The target is an antibiotic biosynthesis monooxygenase from Sulfolobaceae: MVSAIITYKVKSEKIKDFEEKAMAMIGLLRKNAKGLNDIKLYRNVEDFTEYIIYMEWENITELMEFPFYSYFKDIMEYGSKNVLIEKPKLRILG

The starting design is an 84-residue minibinder: NELFEFDFENGGRMDVAVEVTLTSKGGQIVTVTFTLDVLFPKDSDDPEEKKKAEKFKRRFIRVMLRLSRKARRIARRRVRALNQ

Structure prediction before any mutation:
């Protein structure tokens, strides 16, 4: 079992757009990702532009594969151009 | 609006970190982190580009596994020293 966190900083005028895309990505990961055991979206109550996606995976190898899924890359490209202030940060908690 | 906007090149860029945190007997926290700035390859219909992307994926996974083991080894060594 391995945990991972993706941290996002979102443009304040794009909050709704981010939440829609994040929930779409989560839905696709739940349906298609091998080894995904849990995934949740959190917002920082002290800074509404900051979000975390928390994930639990069976192992680090299956975790490392998700950034290569076509739908993940498509959503990330859309986010970097339209929604995010900075590139996402993926932390793998081993 | 005059906010600073950063338009990231190749929207597949992400900081990827492996982080190991251990706690000593005395409650001291040891954290070891390795961070990579990764540009994930774009999808392509070109067979040669697909082959390169698959090689990148295998190398990436191998490197991340190696860094995970190294981070854990370092963290365990530091905790053992603290437990002395």
């Amino acid at each position: 079992m391995v945990s991972a966190i993706i941290t996002y900083k979102v443009k304040s005028e794009k909050i709704k757009d981010f939440e829609e895309k994040a929930m779409a990505m989560i839905g696709l990961l739940r349906k298609n990702a091998k080894g995904l055991n849990d995934i949740k979206l959190y917002r920082n109550v002290e800074d509404f532009t900051e979000y975390i996606i928390y994930m639990e995976w069976e192992n680090i190898t299956e975790l490392m594969e998700f950034p290569f899924y076509s739908y993940f890359k498509d959503i990330m490209e859309y986010g970097s151009k339209n929604v995010l202030i900075e590139k996402p940060k993926l932390r793998i908690l081993g | 609006n005059e906010l600073f906007e950063f338009d990231f090149e190749n929207g597949g860029r992400m900081d990827v970190a492996v982080e190991v945190t251990l706690t000593s007997k005395g409650g001291q926290i040891v954290t070891v982190t390795f961070t990579l700035d990764v540009l994930f390859p774009k999808d392509s219909d070109d067979p040669e580009e697909k082959k390169k992307a698959e090689k990148f994926k295998r190398r990436f996974i191998r490197v991340m596994l190696r860094l995970s083991r190294k981070a854990r080894r370092i963290a365990r060594r530091r905790v053992r020293a603290l437990n002395q």

The site has two parts. One is an exposed strand edge, roughly target P88 to G94, which pairs with the binder's first strand and presents the basic side chains K89 and R91, with K87 just before it. The other is a helical surface, where target M64, P67, F68, F72 and M76 offer nonpolar contact beside the polar S70, K73 and D74. All the structures and binding changes here are predictions of a computational model, not observations. Each step mutates the best design so far, the incumbent.

Step 1 is V16->L in the binder's first strand, where valine rests against target L90. The result is a large predicted loss. Leucine still touches L90, while binder M14 loses contact with target P67. These small differences don't explain the size of the drop, though the longer side chain may fit poorly here.

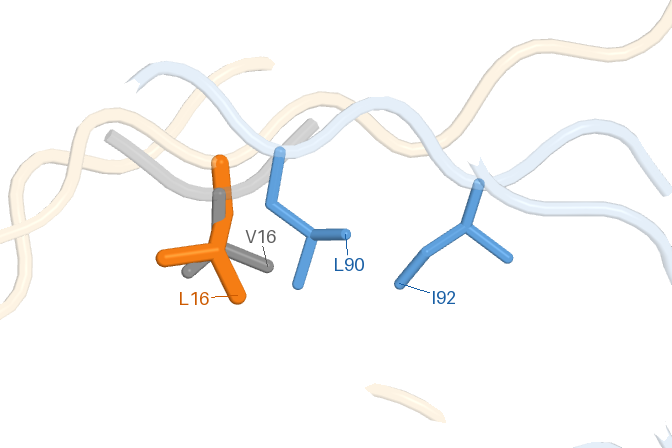
V16->L near target L90 and I92, with the old side chain gray, the new one orange and target residues blue. Dashes in these pictures mark polar contacts in a single prediction; the discussion ignores those that don't recur across predictions.

Step 2 pairs two loop mutations, E5->L and D43->I. E5 has no steady partner, whereas D43 hydrogen-bonds to target S70 and forms a salt bridge with K73, close to the like charge of D74. The modelled interaction gets weaker. The pose shifts, with L5 against target F66 and P67, and I43 against F72, K73 and M76. The added nonpolar contact may not repay the loss of D43's polar bonds.

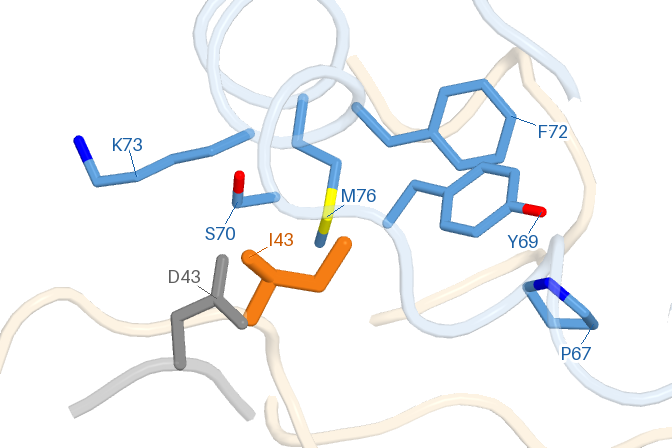
D43->I among target S70, F72, K73 and M76.

Step 3 introduces F8->W, G11->Y and L65->W. Loop residue F8 lies on target I85 and E86, strand residue G11 grazes M76, E77 and S80, and helical L65 just reaches I60 and T61. The set is predicted to be deleterious. Y11 meets target E77, and W65 contacts I60 and hydrogen-bonds to T61, but W8 has no steady contact. Losing that loop contact could outweigh the additions.

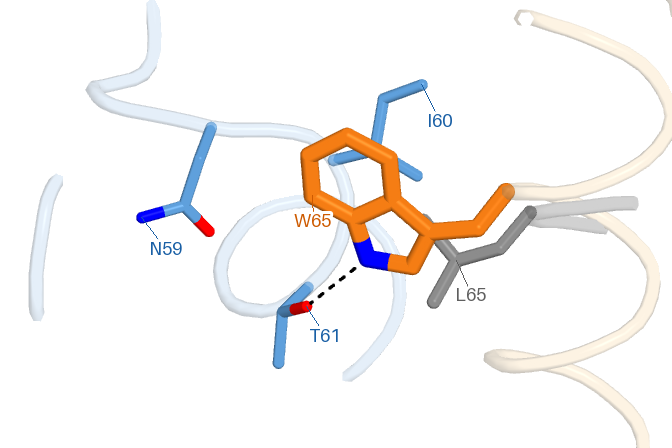
L65->W beside target N59, I60 and T61.

Step 4 combines E19->P with D43->E. E19 pairs its backbone with target I92 and G94, touches L93 and salt-bridges to R91, while D43 engages S70 and K73. This design is far less likely to bind, by the model, which cannot place it reliably. Proline is the natural suspect, since it lacks the amide hydrogen used in strand pairing, but it is not tested alone.

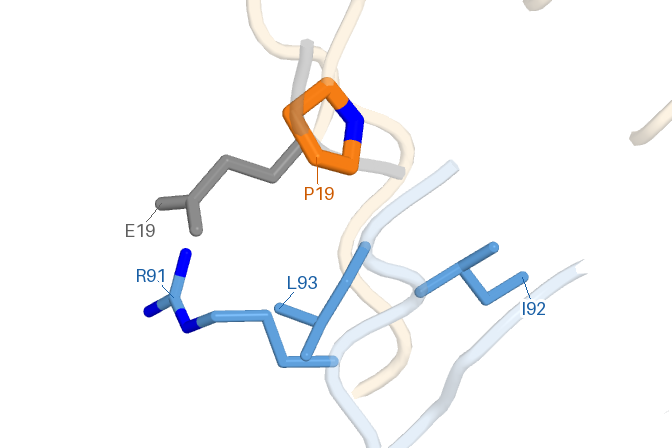
E19->P opposite target R91, I92 and L93.

Step 5 makes F8->H, D37->H and K57->L. F8 contacts target I85 and E86, D37 on the second strand salt-bridges to target K87, and helical K57 lies along target E65 and F68. A large predicted loss follows, and no dependable binding geometry emerges. Giving up a charge pair while altering two packing residues may simply remove too much.

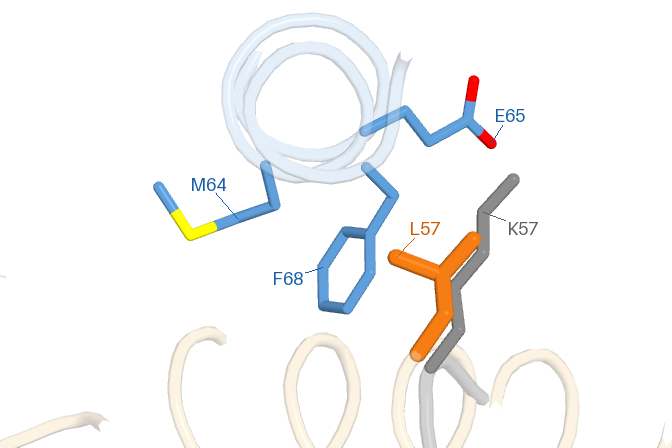
K57->L near target M64, E65 and F68.

Step 6 changes the first strand with G12->D, A17->G and E19->G. G12 skims target M76, and the side chains of A17 and E19 both engage target R91. The modelled interaction weakens. Both glycines keep the backbone pairing but lose the side-chain contacts, including the salt bridge. D12 touches target M76 and hydrogen-bonds to S80, but sits near the acidic E77. Repulsion, lost contacts and a floppier strand could all contribute.

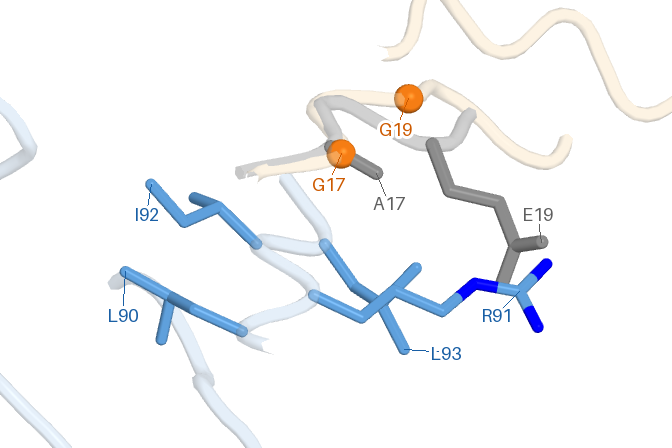
E19->G and A17->G along target L90 to L93.

Step 7 tries G11->I and D15->W. G11 only brushes the target helix, while D15 pairs its backbone with target P88 and L90, touches K89 and salt-bridges to K87. The outcome is a predicted loss. I11 gains contact with target E77 and a backbone hydrogen bond to S80. W15 preserves the pairing and the K89 contact but gives up K87, which suggests that the negative charge is useful here.

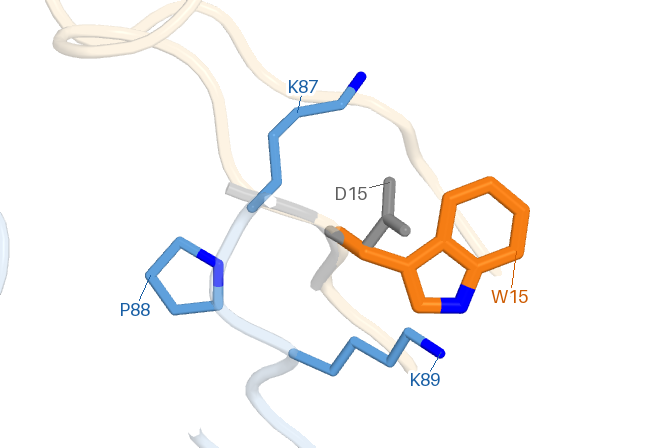
D15->W beside target K87, P88 and K89.

Step 8 is S68->N, on the binder helix, where serine scarcely reaches target I60. The mutation is predicted to be beneficial and enters the incumbent. Asparagine settles against I60, so its extra reach probably helps, with no new hydrogen bond to the target in evidence.

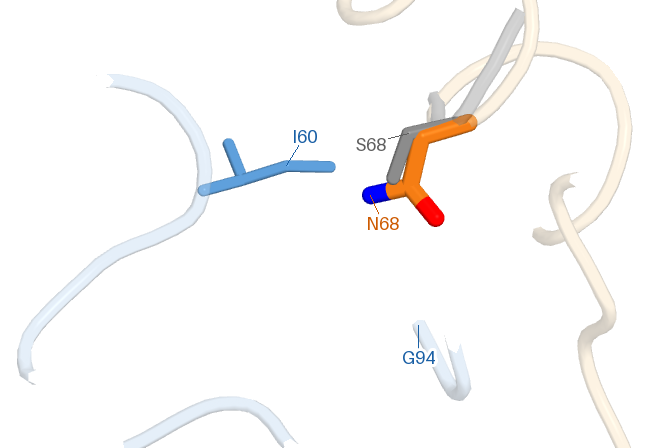
S68->N with target I60 and G94.

Step 9 applies V16->I, next to target L90, and D43->Y, at the loop position bonded to target S70 and K73. By the model, this variant is less likely to bind. I16 keeps L90, but binder M14 loses target P67 and F72. Y43 lies against S70 and K73 and makes a backbone hydrogen bond to target E77, without the old salt bridge. Either mutation could be responsible.

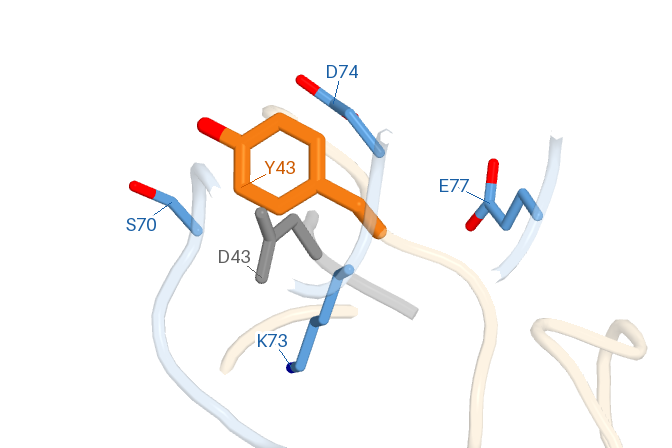
D43->Y among target S70, K73, D74 and E77.

Step 10 brings A17->S and D43->N. A17 pairs with target L90 and I92 and touches R91, and D43 sits between the opposite charges of target K73 and D74. The modelled interaction gets stronger, and both mutations are carried forward. S17 keeps the pairing but loses R91. N43 hydrogen-bonds to K73, D74 and the S70 backbone. A neutral amide plausibly suits this mixed patch by turning a repulsion into a hydrogen bond, although its share of the gain is not isolated.

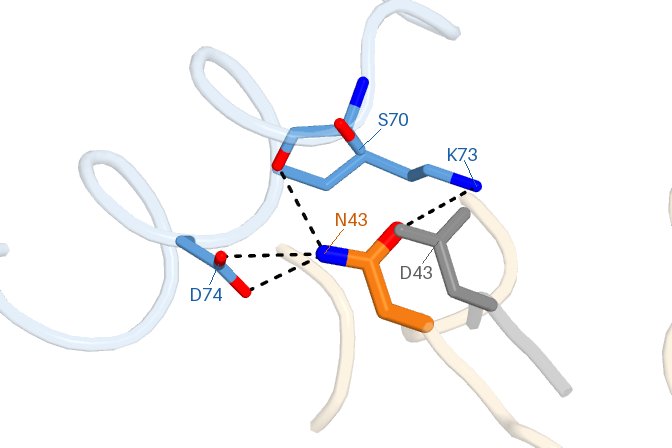
D43->N beside target S70, K73 and D74.

Step 11 is I61->F, at a helix position touching target M64. It is predicted to be neutral, so the incumbent stands. The ring spreads across target T61, M64, E65 and F68. Binder K57 trades its packing against E65 for a salt bridge, and binder L65 moves from target I60 to M64. These rearrangements may offset one another, as broader contact brings no clear benefit.

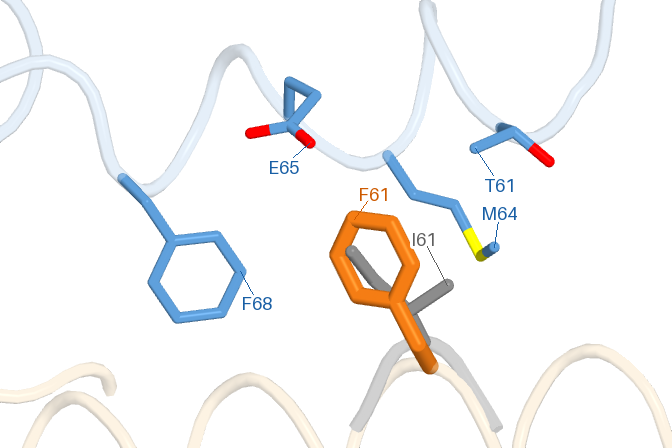
I61->F with target T61, M64, E65 and F68.

Step 12 tests S17->I, where serine holds target L90 and I92 through its backbone. The modelled interaction is essentially unchanged, and serine stays. Isoleucine retains the pairing and adds contact with target K89 and R91, while binder I61 loses target M64. The backbone seems to do most of the work at position 17.

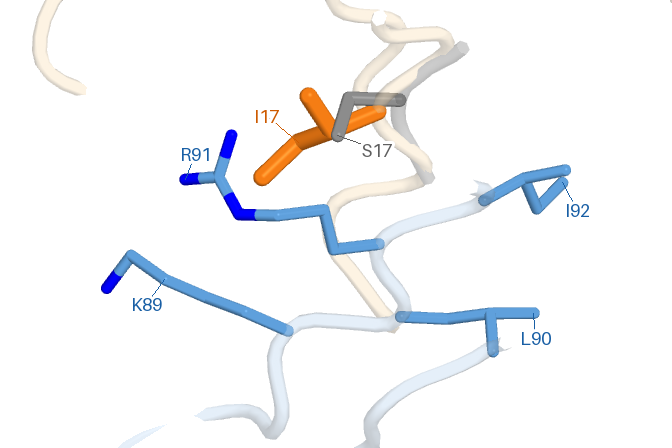
S17->I across from target K89 to I92.

Step 13 combines D15->I with the reversion N43->D. D15 supplies strand pairing and the salt bridge to target K87, and N43 bonds to target S70, K73 and D74. The predicted loss is large. The binder adopts a different pose, in which D43 salt-bridges to K73 and I15 has no steady partner. Since earlier incumbents hold the original pose with D43, I15 is the likelier cause of the move.

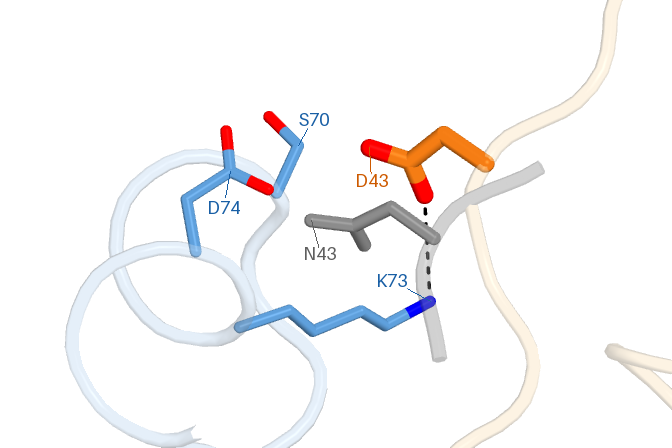
N43->D near target S70, K73 and D74.

Step 14 makes D15->Q and V16->I, replacing the partners of target K87 and L90. The pair is predicted to be deleterious. Q15 keeps the backbone bonds and touches target K89, but loses the salt bridge. I16 still meets L90, while binder M14 and I61 lose target P67 and M64, respectively. Polarity may be no substitute for charge at position 15, though I16 confounds the comparison.

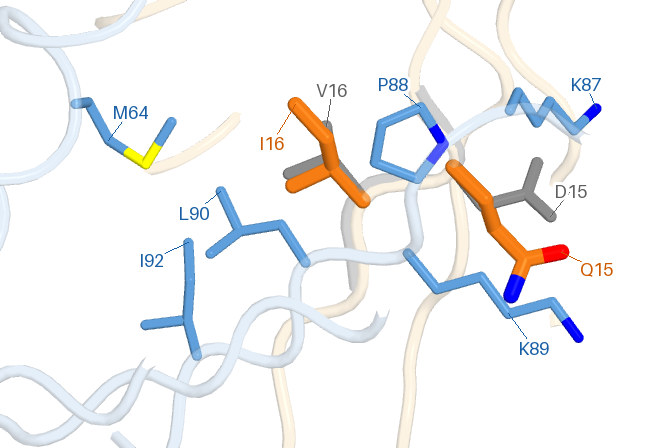
D15->Q and V16->I with target K87, P88, K89 and L90.

Step 15 puts V16->I together with V20->R. V16 leans on target L90, and V20, further along the strand, grazes G94. The modelled interaction gets much weaker. Neither new residue holds a contact, and the pose shifts so that binder F34 and L36 pair with target I92 and L90. The mutations apparently make the first strand a poorer partner for that edge.

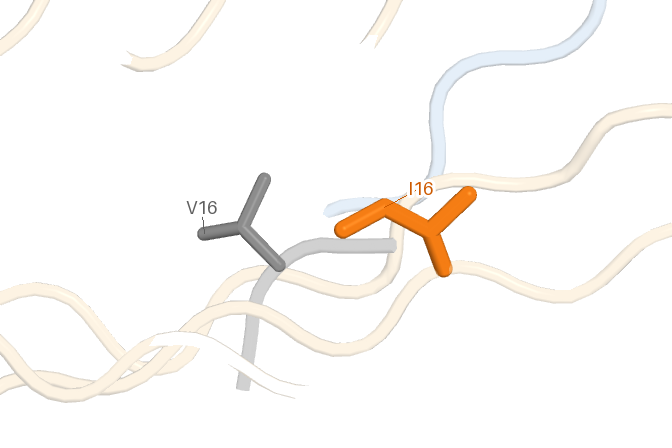
V16->I, with the old binder laid onto the new pose and no target residue close enough to draw.

Step 16 tries V18->I and V20->S, at valines that lightly touch target I92 and G94, respectively. Binding becomes far less likely, by the model. Both positions leave the interface, and binder V32, F34 and L36 take over the pairing. Such light original contacts don't explain the shift, but these valines may help position the strand within the binder.

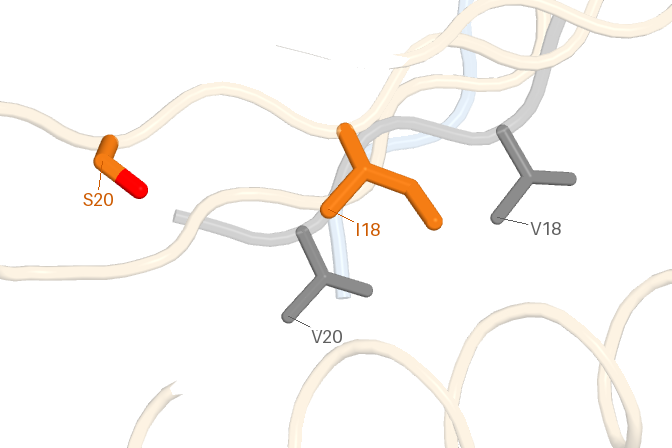
V18->I and V20->S, with the old binder superposed on the new pose and no target residue in range.

Step 17 is M14->I plus D15->I. M14 nestles among target P67, F72, M76, P88 and L90, and D15 holds the strand edge and K87. This is predicted to be strongly deleterious. Neither isoleucine keeps a steady contact, the pose shifts, and binder V16 and S17 lose their hold on target L90. A branched side chain may lack methionine's flexible reach, but D15->I also accompanies a changed pose in step 13.

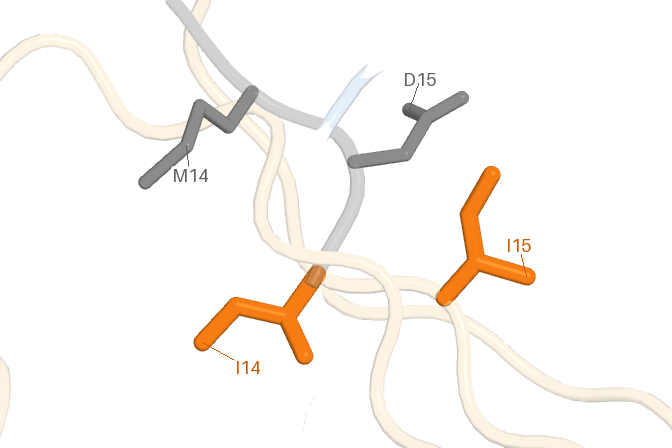
M14->I and D15->I, with the old binder overlaid on the new pose and no target residue near enough to show.

Step 18 combines G12->S, K42->G and I61->F. G12 skims target M76, loop residue K42 skims K73, and I61 touches target M64. The result is a predicted gain, and all three join the incumbent. S12 now rests on M76, G42 remains marginal, and F61 again covers target T61, M64, E65 and F68. Binder K57 gains its salt bridge to E65, while binder M14 loses target P67 and L90. Because F61 alone is neutral in the model, the gain presumably needs S12, G42 or both, perhaps together with the ring.

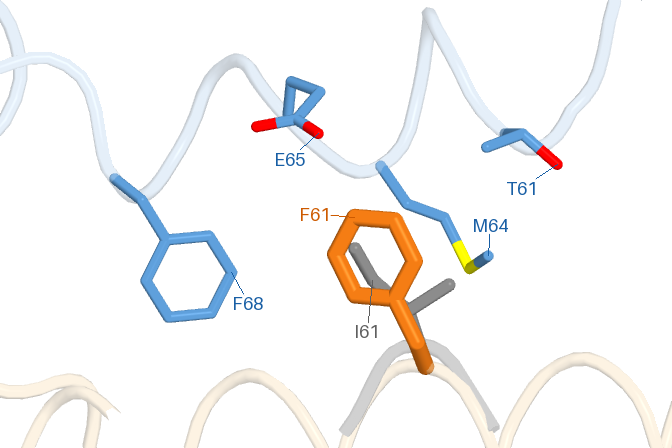
I61->F against target T61, M64, E65 and F68.

Step 19 makes V18->F and P41->Y. V18 lightly touches target I92, and P41, on the second strand, sits against target F68. The modelled interaction becomes far weaker. F18 reaches target I60 and I92, and binder M14 regains L90, but Y41 leaves F68 and only grazes K73. Losing proline's fit and rigidity, or crowding at position 18, could account for it.

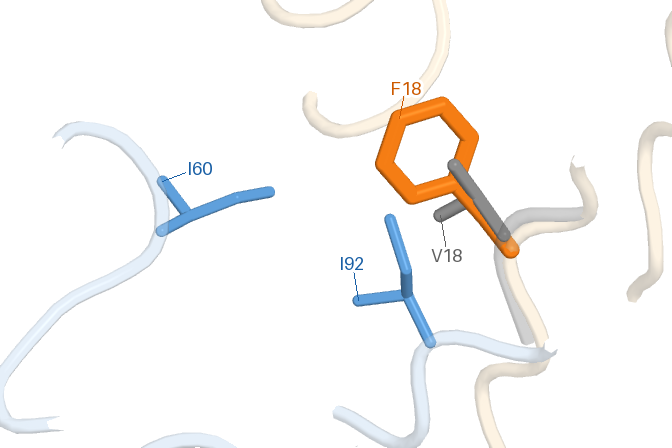
V18->F beside target I60 and I92.

The best design overall comes from step 18. It carries G12->S, A17->S, K42->G, D43->N, I61->F and S68->N, for a large predicted gain over the start: NELFEFDFENGSRMDVSVEVTLTSKGGQIVTVTFTLDVLFPGNSDDPEEKKKAEKFKRRFFRVMLRLNRKARRIARRRVRALNQ

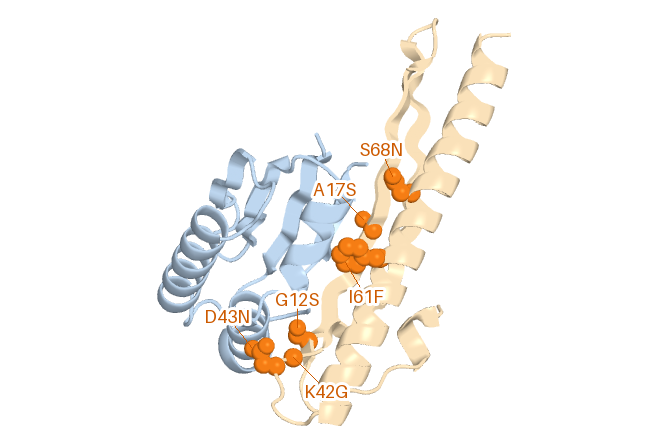
The final complex, with the target pale blue, the binder pale orange and side chains that differ from the start as orange spheres.

For this target, the predictions favor a binder strand that pairs with the P88 to G94 edge through positions 15, 17 and 19. Acidic side chains complement that edge, with binder D15 and D37 facing target K87 and binder E19 facing R91. Position 17 accepts serine or isoleucine. Alongside, the favored design keeps methionine at 14 against target F72, M76 and P88, and valines at 16, 18 and 20.

On the helical surface, the predictions favor nonpolar cover for target M64 and F68, supplied by binder F40, P41, F56, F60, F61, M64 and L65, with binder K57 salt-bridging to target E65. Modest polar residues suit the rim: N68 by target I60 and, as parts of combined gains, N43 by target S70, K73 and D74, and S12 by target M76.

The predictions disfavor leucine at binder position 16. They also disfavor combinations that remove the acids at 15, 19 or 37, put proline or glycine in the paired segment, replace the valines at 16, 18 or 20, or place bulky residues at 41 or 43. Extra contacts count for little in the model when they come at the expense of strand pairing or its salt bridges.